# Changing a minibinder against L-threonylcarbamoyladenylate synthase

The target is L-threonylcarbamoyladenylate synthase from Mycoplasmoides.

Target sequence: MQVYEPNEIDEIVYELKSGRAILIETDTQIGIVSIDPKLIYFLKKRPKHKKLIRFISDPYQVKTKNKLFYQLANHFWPGQITLIVNKIAYRIPNHPILLQILKQVNFLYSSSANISSMKPLENTLEAFSIKHFVRNEIDLVIVNGKSNSSIPSTIFNVDSGKIIRKGNMYNELVNFLKENGIKYDENLQKTI

Starting binder: MSEEEKKREEAKKILKEAFEEAKELFREFDASGPSEGSEEFDEFYQKITKVTADAYNEFQKLR

Predicted complex (target, then binder):
């Protein structure tokens, strides 16, 4: 299994364009990123009905007329808020290596590298102890790095006004929504 | 060879050896097929975790 240092940007981009997924440090959890979403679903054994997040480098890569989307993106990005617009989840990660990679590719499909029923990864070299990753080494490369947070991004659906997931920057999101008179719904949190 | 190049070459060797050891341990595990919850299963998991931890620690010394 090939391992790169974070500063080997050109080699990392070559691997992505060659049809490999990358296990890499993010500003939150360790992630799996790829140009091909099928590879992430395969490597994570992720149910196909569960959506992936698109890592982007510029809010204008999102083709929408929704002014609320751009208001939130300009305030929170780069950062740990994921925005859903037109059923697609986007984030500009606050991570300098990922941002350099994203300038050389259009966008990356992303998911956390945590496999169900397993301890979250603390560093990317732990992939060597994951049987499914070792067996599929031709599809995966490793960028040396560590986890920066055990807490994922907060997810907000701009179209519905629903907070889908509480994560990093949740309180900051709620305060911003209130301060700007933006309606939101967190009914999933009010059952008790 | 520069000191930086020697460190990079040694780091690649450590990772290559650790990965080949991990592959061998998984081949042995598949061949034996130990039951989940057995001592043999737990011993295997300890061995593979140790390979990863040792490689990480040796790699960190070179940074």
């Amino acid at each position: 299994m090939q391992v790169y240092e974070p500063n080997e940007i050109d080699e990392i981009v070559y691997e992505l364009k060659s049809g490999r997924a990358i296990l890499i440090e993010t500003d939150t959890q360790i992630g799996i990123v790829s140009i091909d979403p099928k590879l992430i679903y395969f490597l994570k054994k992720r149910p196909k009905h569960k959506k992936l997040i698109r890592f982007i480098s510029d809010p204008y890569q999102v083709k929408t007329k929704n002014k609320l989307f751009y208001q939130l993106a300009n305030h929170f990005w780069p950062g740990q808020i994921t925005l859903i617009v037109n059923k697609i989840a986007y984030r500009i990660p606050n991570h300098p290596i990922l941002l350099q990679i994203l300038k050389q590719v259009n966008f990356l499909y992303s998911s956390s590298a945590n496999i169900s029923s397993m301890k979250p990864l603390e560093n990317t070299l732990e992939a060597f102890s994951i049987k499914h990753f070792v067996r599929n080494e031709i599809d995966l490369v490793i960028v040396n790095g560590k986890s920066n947070s055990s807490i994922p991004s907060t997810i907000f659906n701009v179209d519905s006004g629903k907070i889908i997931r509480k994560g990093n920057m949740y309180n900051e999101l709620v305060n911003f929504l209130k301060e700007n008179g933006i309606k939101y719904d967190e009914n999933l949190q009010k059952t008790i | 060879m520069s000191e930086e190049e020697k460190k990079r070459e040694e780091a690649k060797k450590i990772l290559k050896e650790a990965f080949e050891e991990a592959k061998e341990l998984f081949r042995e595990f598949d061949a034996s097929g130990p039951s989940e919850g057995s001592e043999e299963f737990d011993e295997f998991y300890q061995k593979i975790t140790k390979v990863t931890a040792d490689a990480y620690n040796e790699f960190q010394k070179l940074r």

All structures and binding effects here are computed, and would need experiments to confirm them.

## 1. F19R

With F19R, predicted affinity falls, so the starting design remains the parent. Phe19, on the binder's first helix, lies against the target's Met1, Phe128, Val134 and Glu137. The arginine variant has no reliable placement, probably because a charged group is a poor substitute for a ring in this mostly nonpolar patch, even with a glutamate nearby.

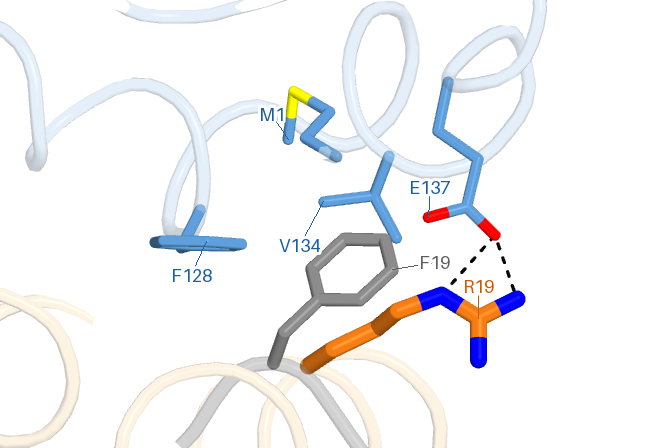
F19R, with the old side chain in gray, the new one in orange, and target Met1, Phe128, Val134 and Glu137 in blue. These views use one predicted model apiece and draw its polar contacts as dashes; the text follows the consensus of the predictions, so the two can differ.

## 2. F19I, D30Y and T52H

Combining F19I, D30Y and T52H puts the variant far behind in the prediction, and it is dropped. In the parent, binder Asp30 forms salt bridges with target Lys131 and Arg135, while Thr52, on the binder's second helix, touches target Glu126. Losing the Phe19 ring, losing the charge at 30 or crowding position 52 could each hurt, but the changes come together and yield no trustworthy complex.

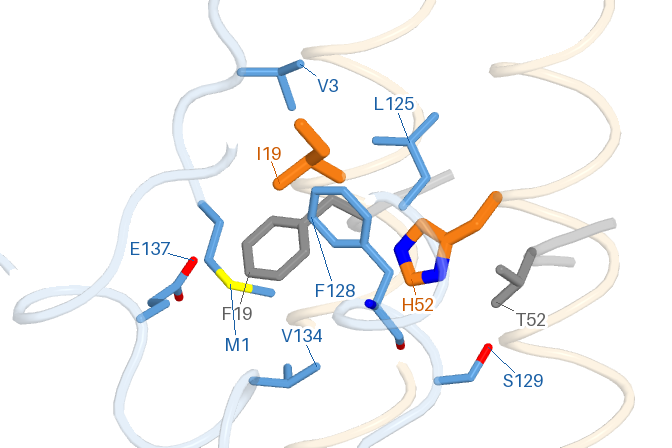
F19I and T52H, with target residues including Met1, Leu125, Phe128 and Val134.

## 3. R8Q, L15T and F26W

The variant carrying R8Q, L15T and F26W comes out ahead in the prediction and becomes the parent. All three sit on the binder's first helix. Gln8 hydrogen-bonds to target Glu8, where arginine had no lasting contact, and Thr15 keeps leucine's contacts with target Val3 and Leu125.

Trp26 covers target Ser129, Ile130, Lys131 and Val134 as phenylalanine did, but its indole NH can also donate a hydrogen bond, here to the backbone of target Phe128. Binder Thr52 also picks up target Leu125. The indole bond is an appealing explanation, though no single change can take the credit.

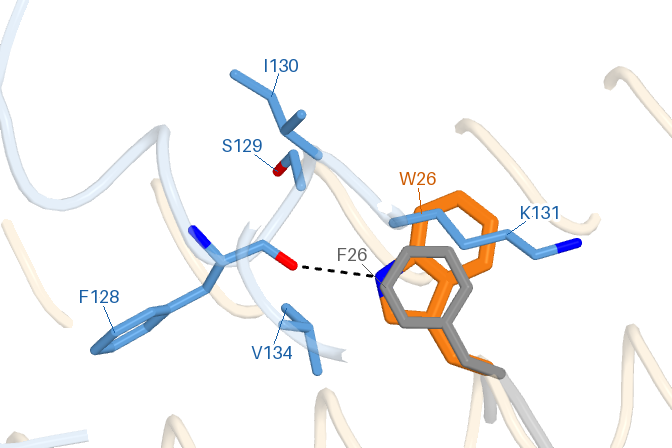
F26W beside target Phe128, Ser129, Ile130, Lys131 and Val134.

## 4. Q8Y

Q8Y leaves predicted affinity about where it was, and Gln8 stays. Tyrosine preserves the hydrogen bond to target Glu8 and lays its ring against that residue and Glu5, while binder Lys23 loses touch with target Val134. Either these effects cancel or the added packing is worth little.

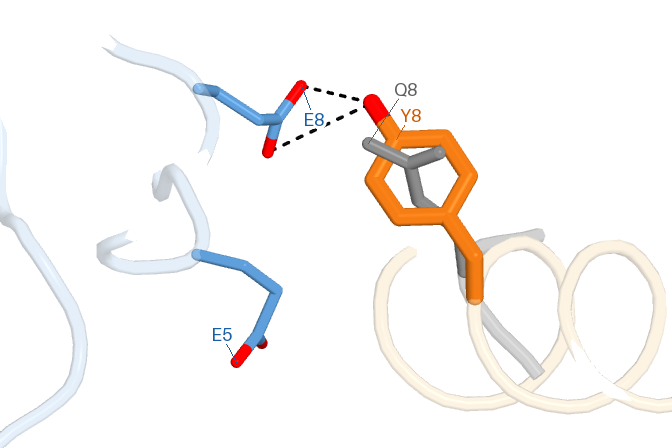
Q8Y with target Glu5 and Glu8.

## 5. F19M, W26D and I48S

Predicted affinity falls steeply with F19M, W26D and I48S, and none is kept. The binder gives up the rings at 19 and 26, both of which contact target Phe128 and Val134, along with the isoleucine resting on target Ser129. No dependable complex emerges, plausibly because so much nonpolar surface is gone.

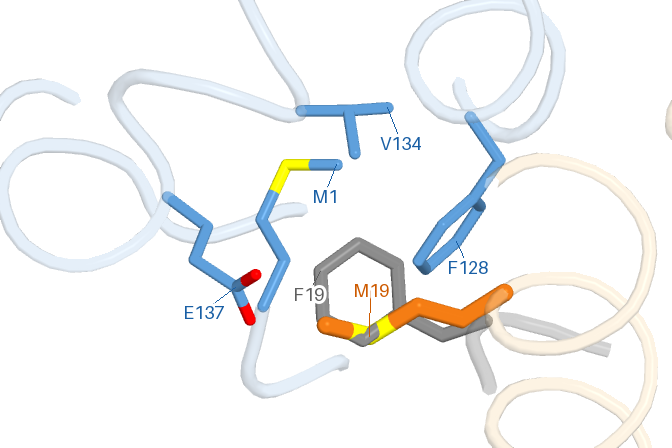
F19M among target Met1, Phe128, Val134 and Glu137.

## 6. Q8N, W26A and R63F

Together, Q8N, W26A and R63F come out far behind in the prediction, so the parent stands. Asparagine shortens the side chain that reached target Glu8, alanine removes the indole, and phenylalanine cannot replace the salt bridge from the binder's terminal Arg63 to target Glu5. I suspect the missing indole most, but the variant cannot be placed with confidence and nothing isolates that change.

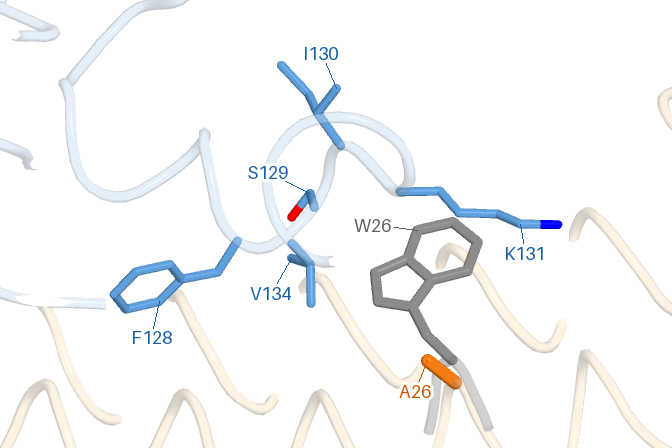
W26A laid onto the parent's pose, with target Phe128, Ser129, Ile130, Lys131 and Val134.

## 7. W26D

W26D alone makes predicted affinity fall sharply, and Trp26 is retained. The modelled binding mode is uncertain, but aspartate is too small to cover the target surface from Ser129 to Val134 and cannot donate the bond to the Phe128 backbone. This change would be enough to account for variant 5, which therefore says little about F19M or I48S.

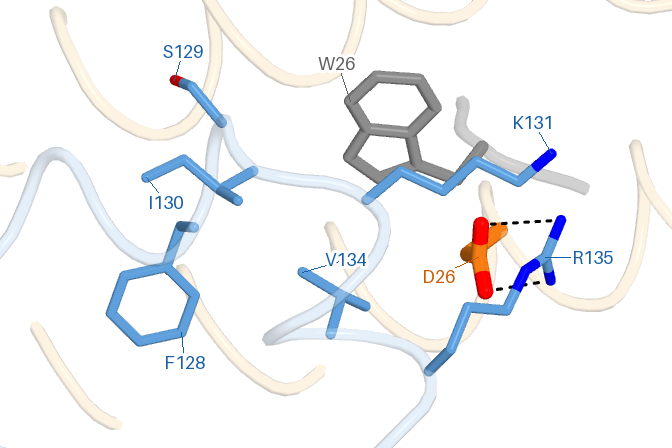
W26D with target residues including Phe128, Lys131, Val134 and Arg135.

## 8. D30R, A55S and R63S

The combination of D30R, A55S and R63S lands far behind in the prediction and is set aside. In the parent's pose, Arg30 would face the positive charges of target Lys131 and Arg135. Ser55 would bring a hydroxyl to where alanine grazes target Leu125, and Ser63 would forfeit the salt bridge to target Glu5. Charge repulsion is a reasonable guess, with no convincing complex to check it against.

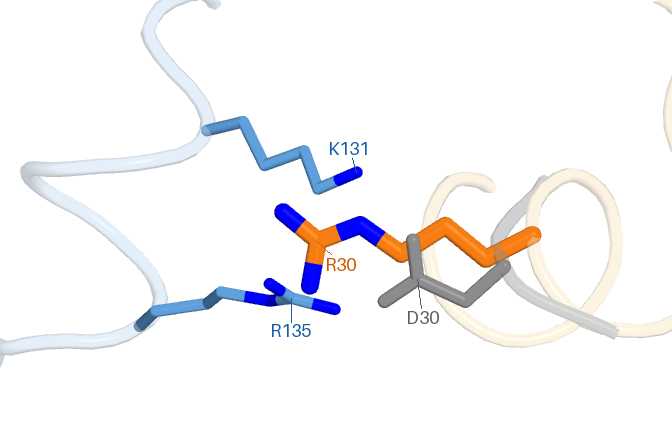
D30R superposed on the parent's pose, with target Lys131 and Arg135.

## 9. Y56K

Predicted affinity rises with Y56K, giving a new parent. On the binder's second helix, tyrosine leaned on target Asn123 and Leu125. Lysine keeps the Asn123 contact and trades Leu125 for a salt bridge with target Glu126, which likely drives the gain. There are shifts elsewhere too: binder Lys12 settles against target Val3, Tyr4 and Glu8, while binder Thr52 loses a contact with target Phe128.

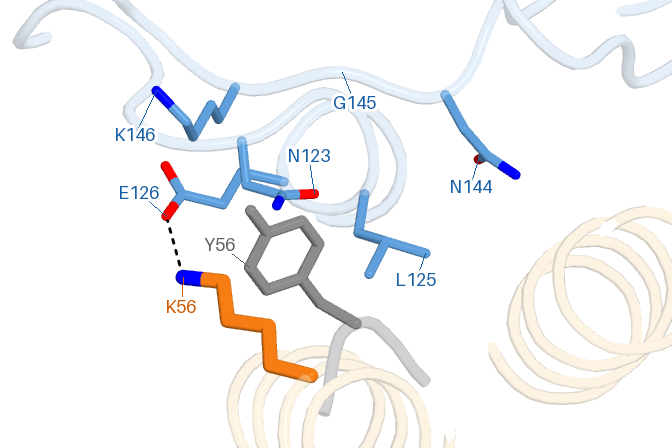
Y56K near target Asn123, Leu125, Glu126 and Asn144.

## 10. I48P

I48P comes out behind in the prediction and is not carried forward. Isoleucine rests on target Ser129, whereas proline only brushes it and Phe128. Proline also lacks the backbone NH that a helix uses, so it may strain the binder's second helix. New contacts, from binder Thr52 to target Phe128 and a salt bridge from binder Lys56 to target Glu122, apparently do not compensate.

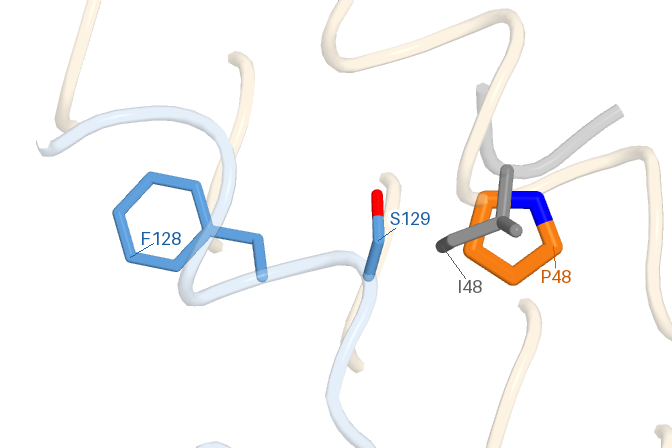
I48P beside target Phe128 and Ser129.

## 11. K12R

With K12R, predicted affinity falls a long way, so lysine stays. Binder Lys12 lies along target Val3, Tyr4, Glu5 and Glu8 and pairs with the Glu8 carboxylate. Arginine keeps only that salt bridge, and binder Lys16 and Ala55 lose their contacts with target Val3 and Leu125, respectively. Since the charge is unchanged, the fit of the lysine chain seems to be what matters.

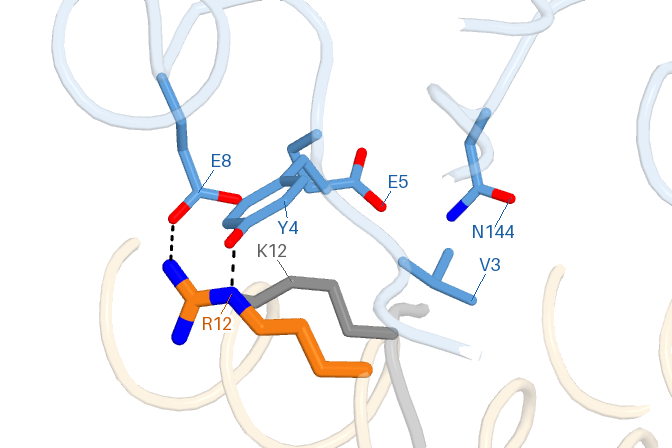
K12R with target Val3, Tyr4, Glu5, Glu8 and Asn144.

## 12. T52V

T52V comes out ahead in the prediction and joins the parent. Valine has nearly the shape of threonine and touches the same target residues, Leu125 and Glu126, so the contacts alone do not explain the gain. Perhaps a methyl is easier than a hydroxyl to bury beside the leucine.

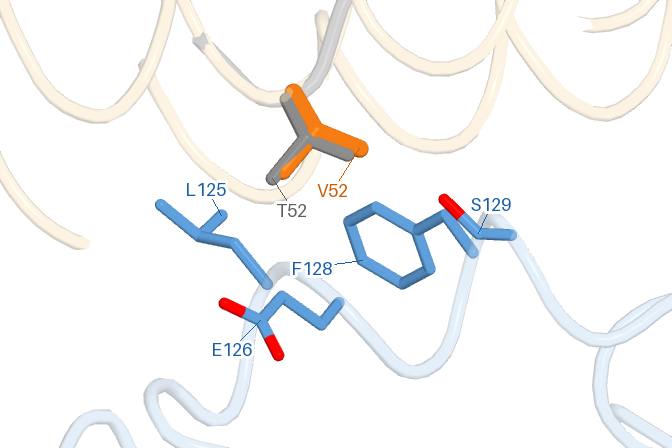
T52V with target Leu125, Glu126, Phe128 and Ser129.

## 13. A55E

A55E brings a large fall in predicted affinity and is discarded. In the parent, the small methyl of binder Ala55 sits against target Leu125. Glutamate would presumably force both bulk and charge into that nonpolar contact, and the variant finds no well-defined binding mode.

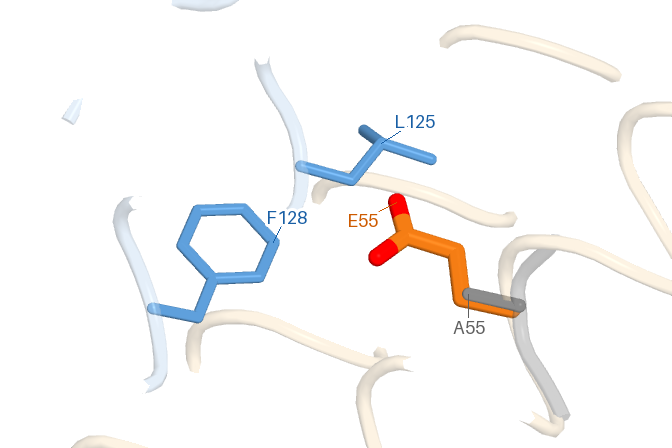
A55E next to target Leu125 and Phe128.

## 14. V52I

V52I is roughly level with the parent in the prediction, and valine remains. Isoleucine holds on to target Leu125 and Glu126 and extends to Phe128 and Ser129. There appears to be room for the extra carbon, but broader contact brings no clear benefit.

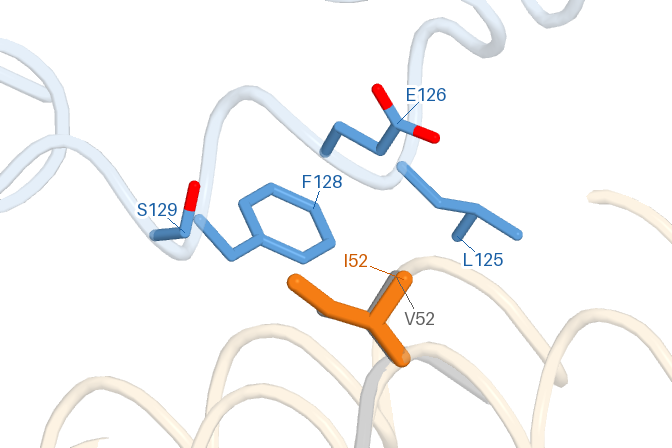
V52I with target Leu125, Glu126, Phe128 and Ser129.

## 15. Q8K

Predicted affinity hardly moves with Q8K, so the parent is unchanged. In this parent, Gln8 touches target Glu5 and hydrogen-bonds to Asn7. Lysine loses that bond and lies against target Glu5 and Glu8 without forming a salt bridge, while binder Ala11 gains contact with Glu5. Taken with Q8Y, this suggests a permissive position.

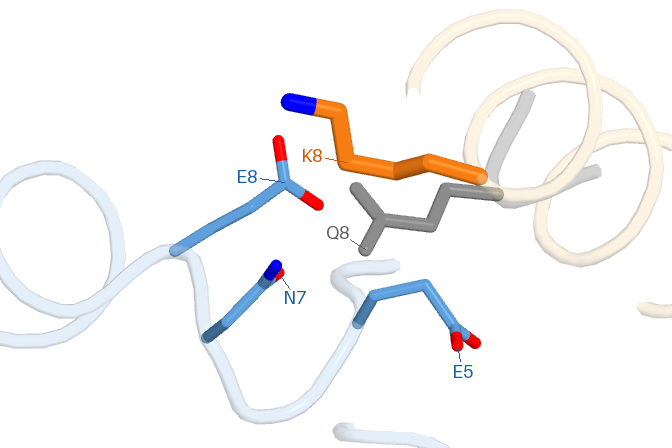
Q8K near target Glu5, Asn7 and Glu8.

## 16. Y45H, I48S and R63V

The variant with Y45H, I48S and R63V about ties in the prediction and is not adopted. Binder His45 still touches target Ser129 but loses tyrosine's hydrogen bond to its backbone, while Ser48 makes a new hydrogen bond to the same serine. Binder Phe41 gains target Lys131, and Trp26 loses Ser129. These exchanges may balance out. Neither this parent's Arg63 nor the valine engages the target consistently.

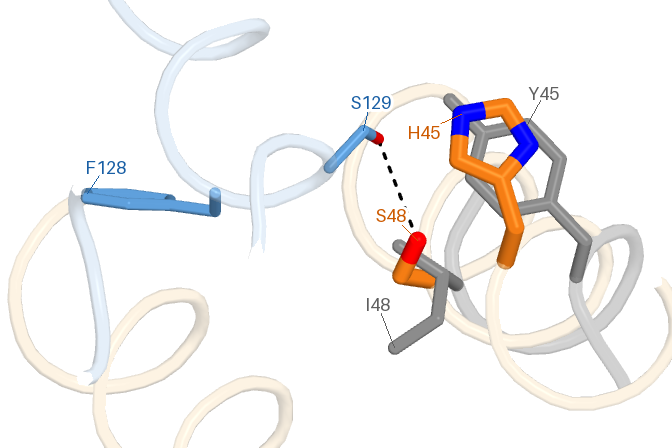
I48S and Y45H with target Phe128 and Ser129.

## What the predictions favor

The best design is variant 12, which carries R8Q, L15T, F26W, T52V and Y56K. It comes out far ahead of the start in the prediction, with a confidently modelled interface.

Final binder: MSEEEKKQEEAKKITKEAFEEAKELWREFDASGPSEGSEEFDEFYQKITKVVADAKNEFQKLR

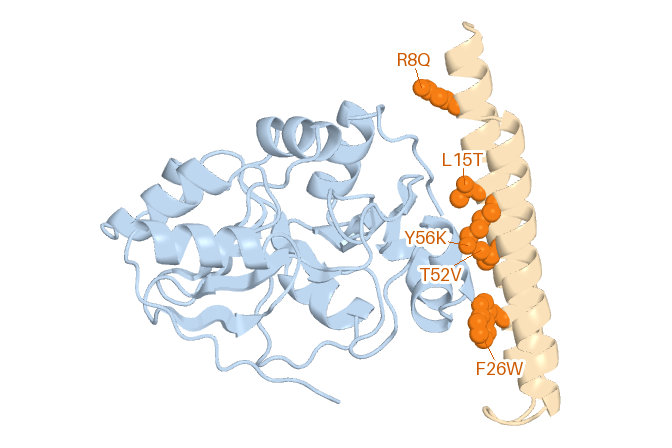
The whole final complex, with the target pale blue, the binder pale orange and side chains that differ from the start as orange spheres.

On the binder's first helix, the predictions favor aromatic rings against target Phe128 and Val134: phenylalanine at 19 and tryptophan at 26, which also bonds to the target backbone. On the second helix, they favor nonpolar side chains facing target Leu125, with valine or isoleucine at 52 and a small alanine at 55.

Around this core, the favored design matches the target's charges. Binder Lys12 pairs with Glu8, Lys56 with Glu126, and Asp30 with Lys131 and Arg135, although Asp30 is never changed alone. Binder position 8 accepts glutamine, tyrosine or lysine, and positions 45, 48 and 63 tolerate at least one joint replacement.

The predictions argue against arginine at 19, aspartate at 26 and glutamate at 55, all of which put charge into the core. They also disfavor proline at 48 and arginine in place of the closely fitted Lys12.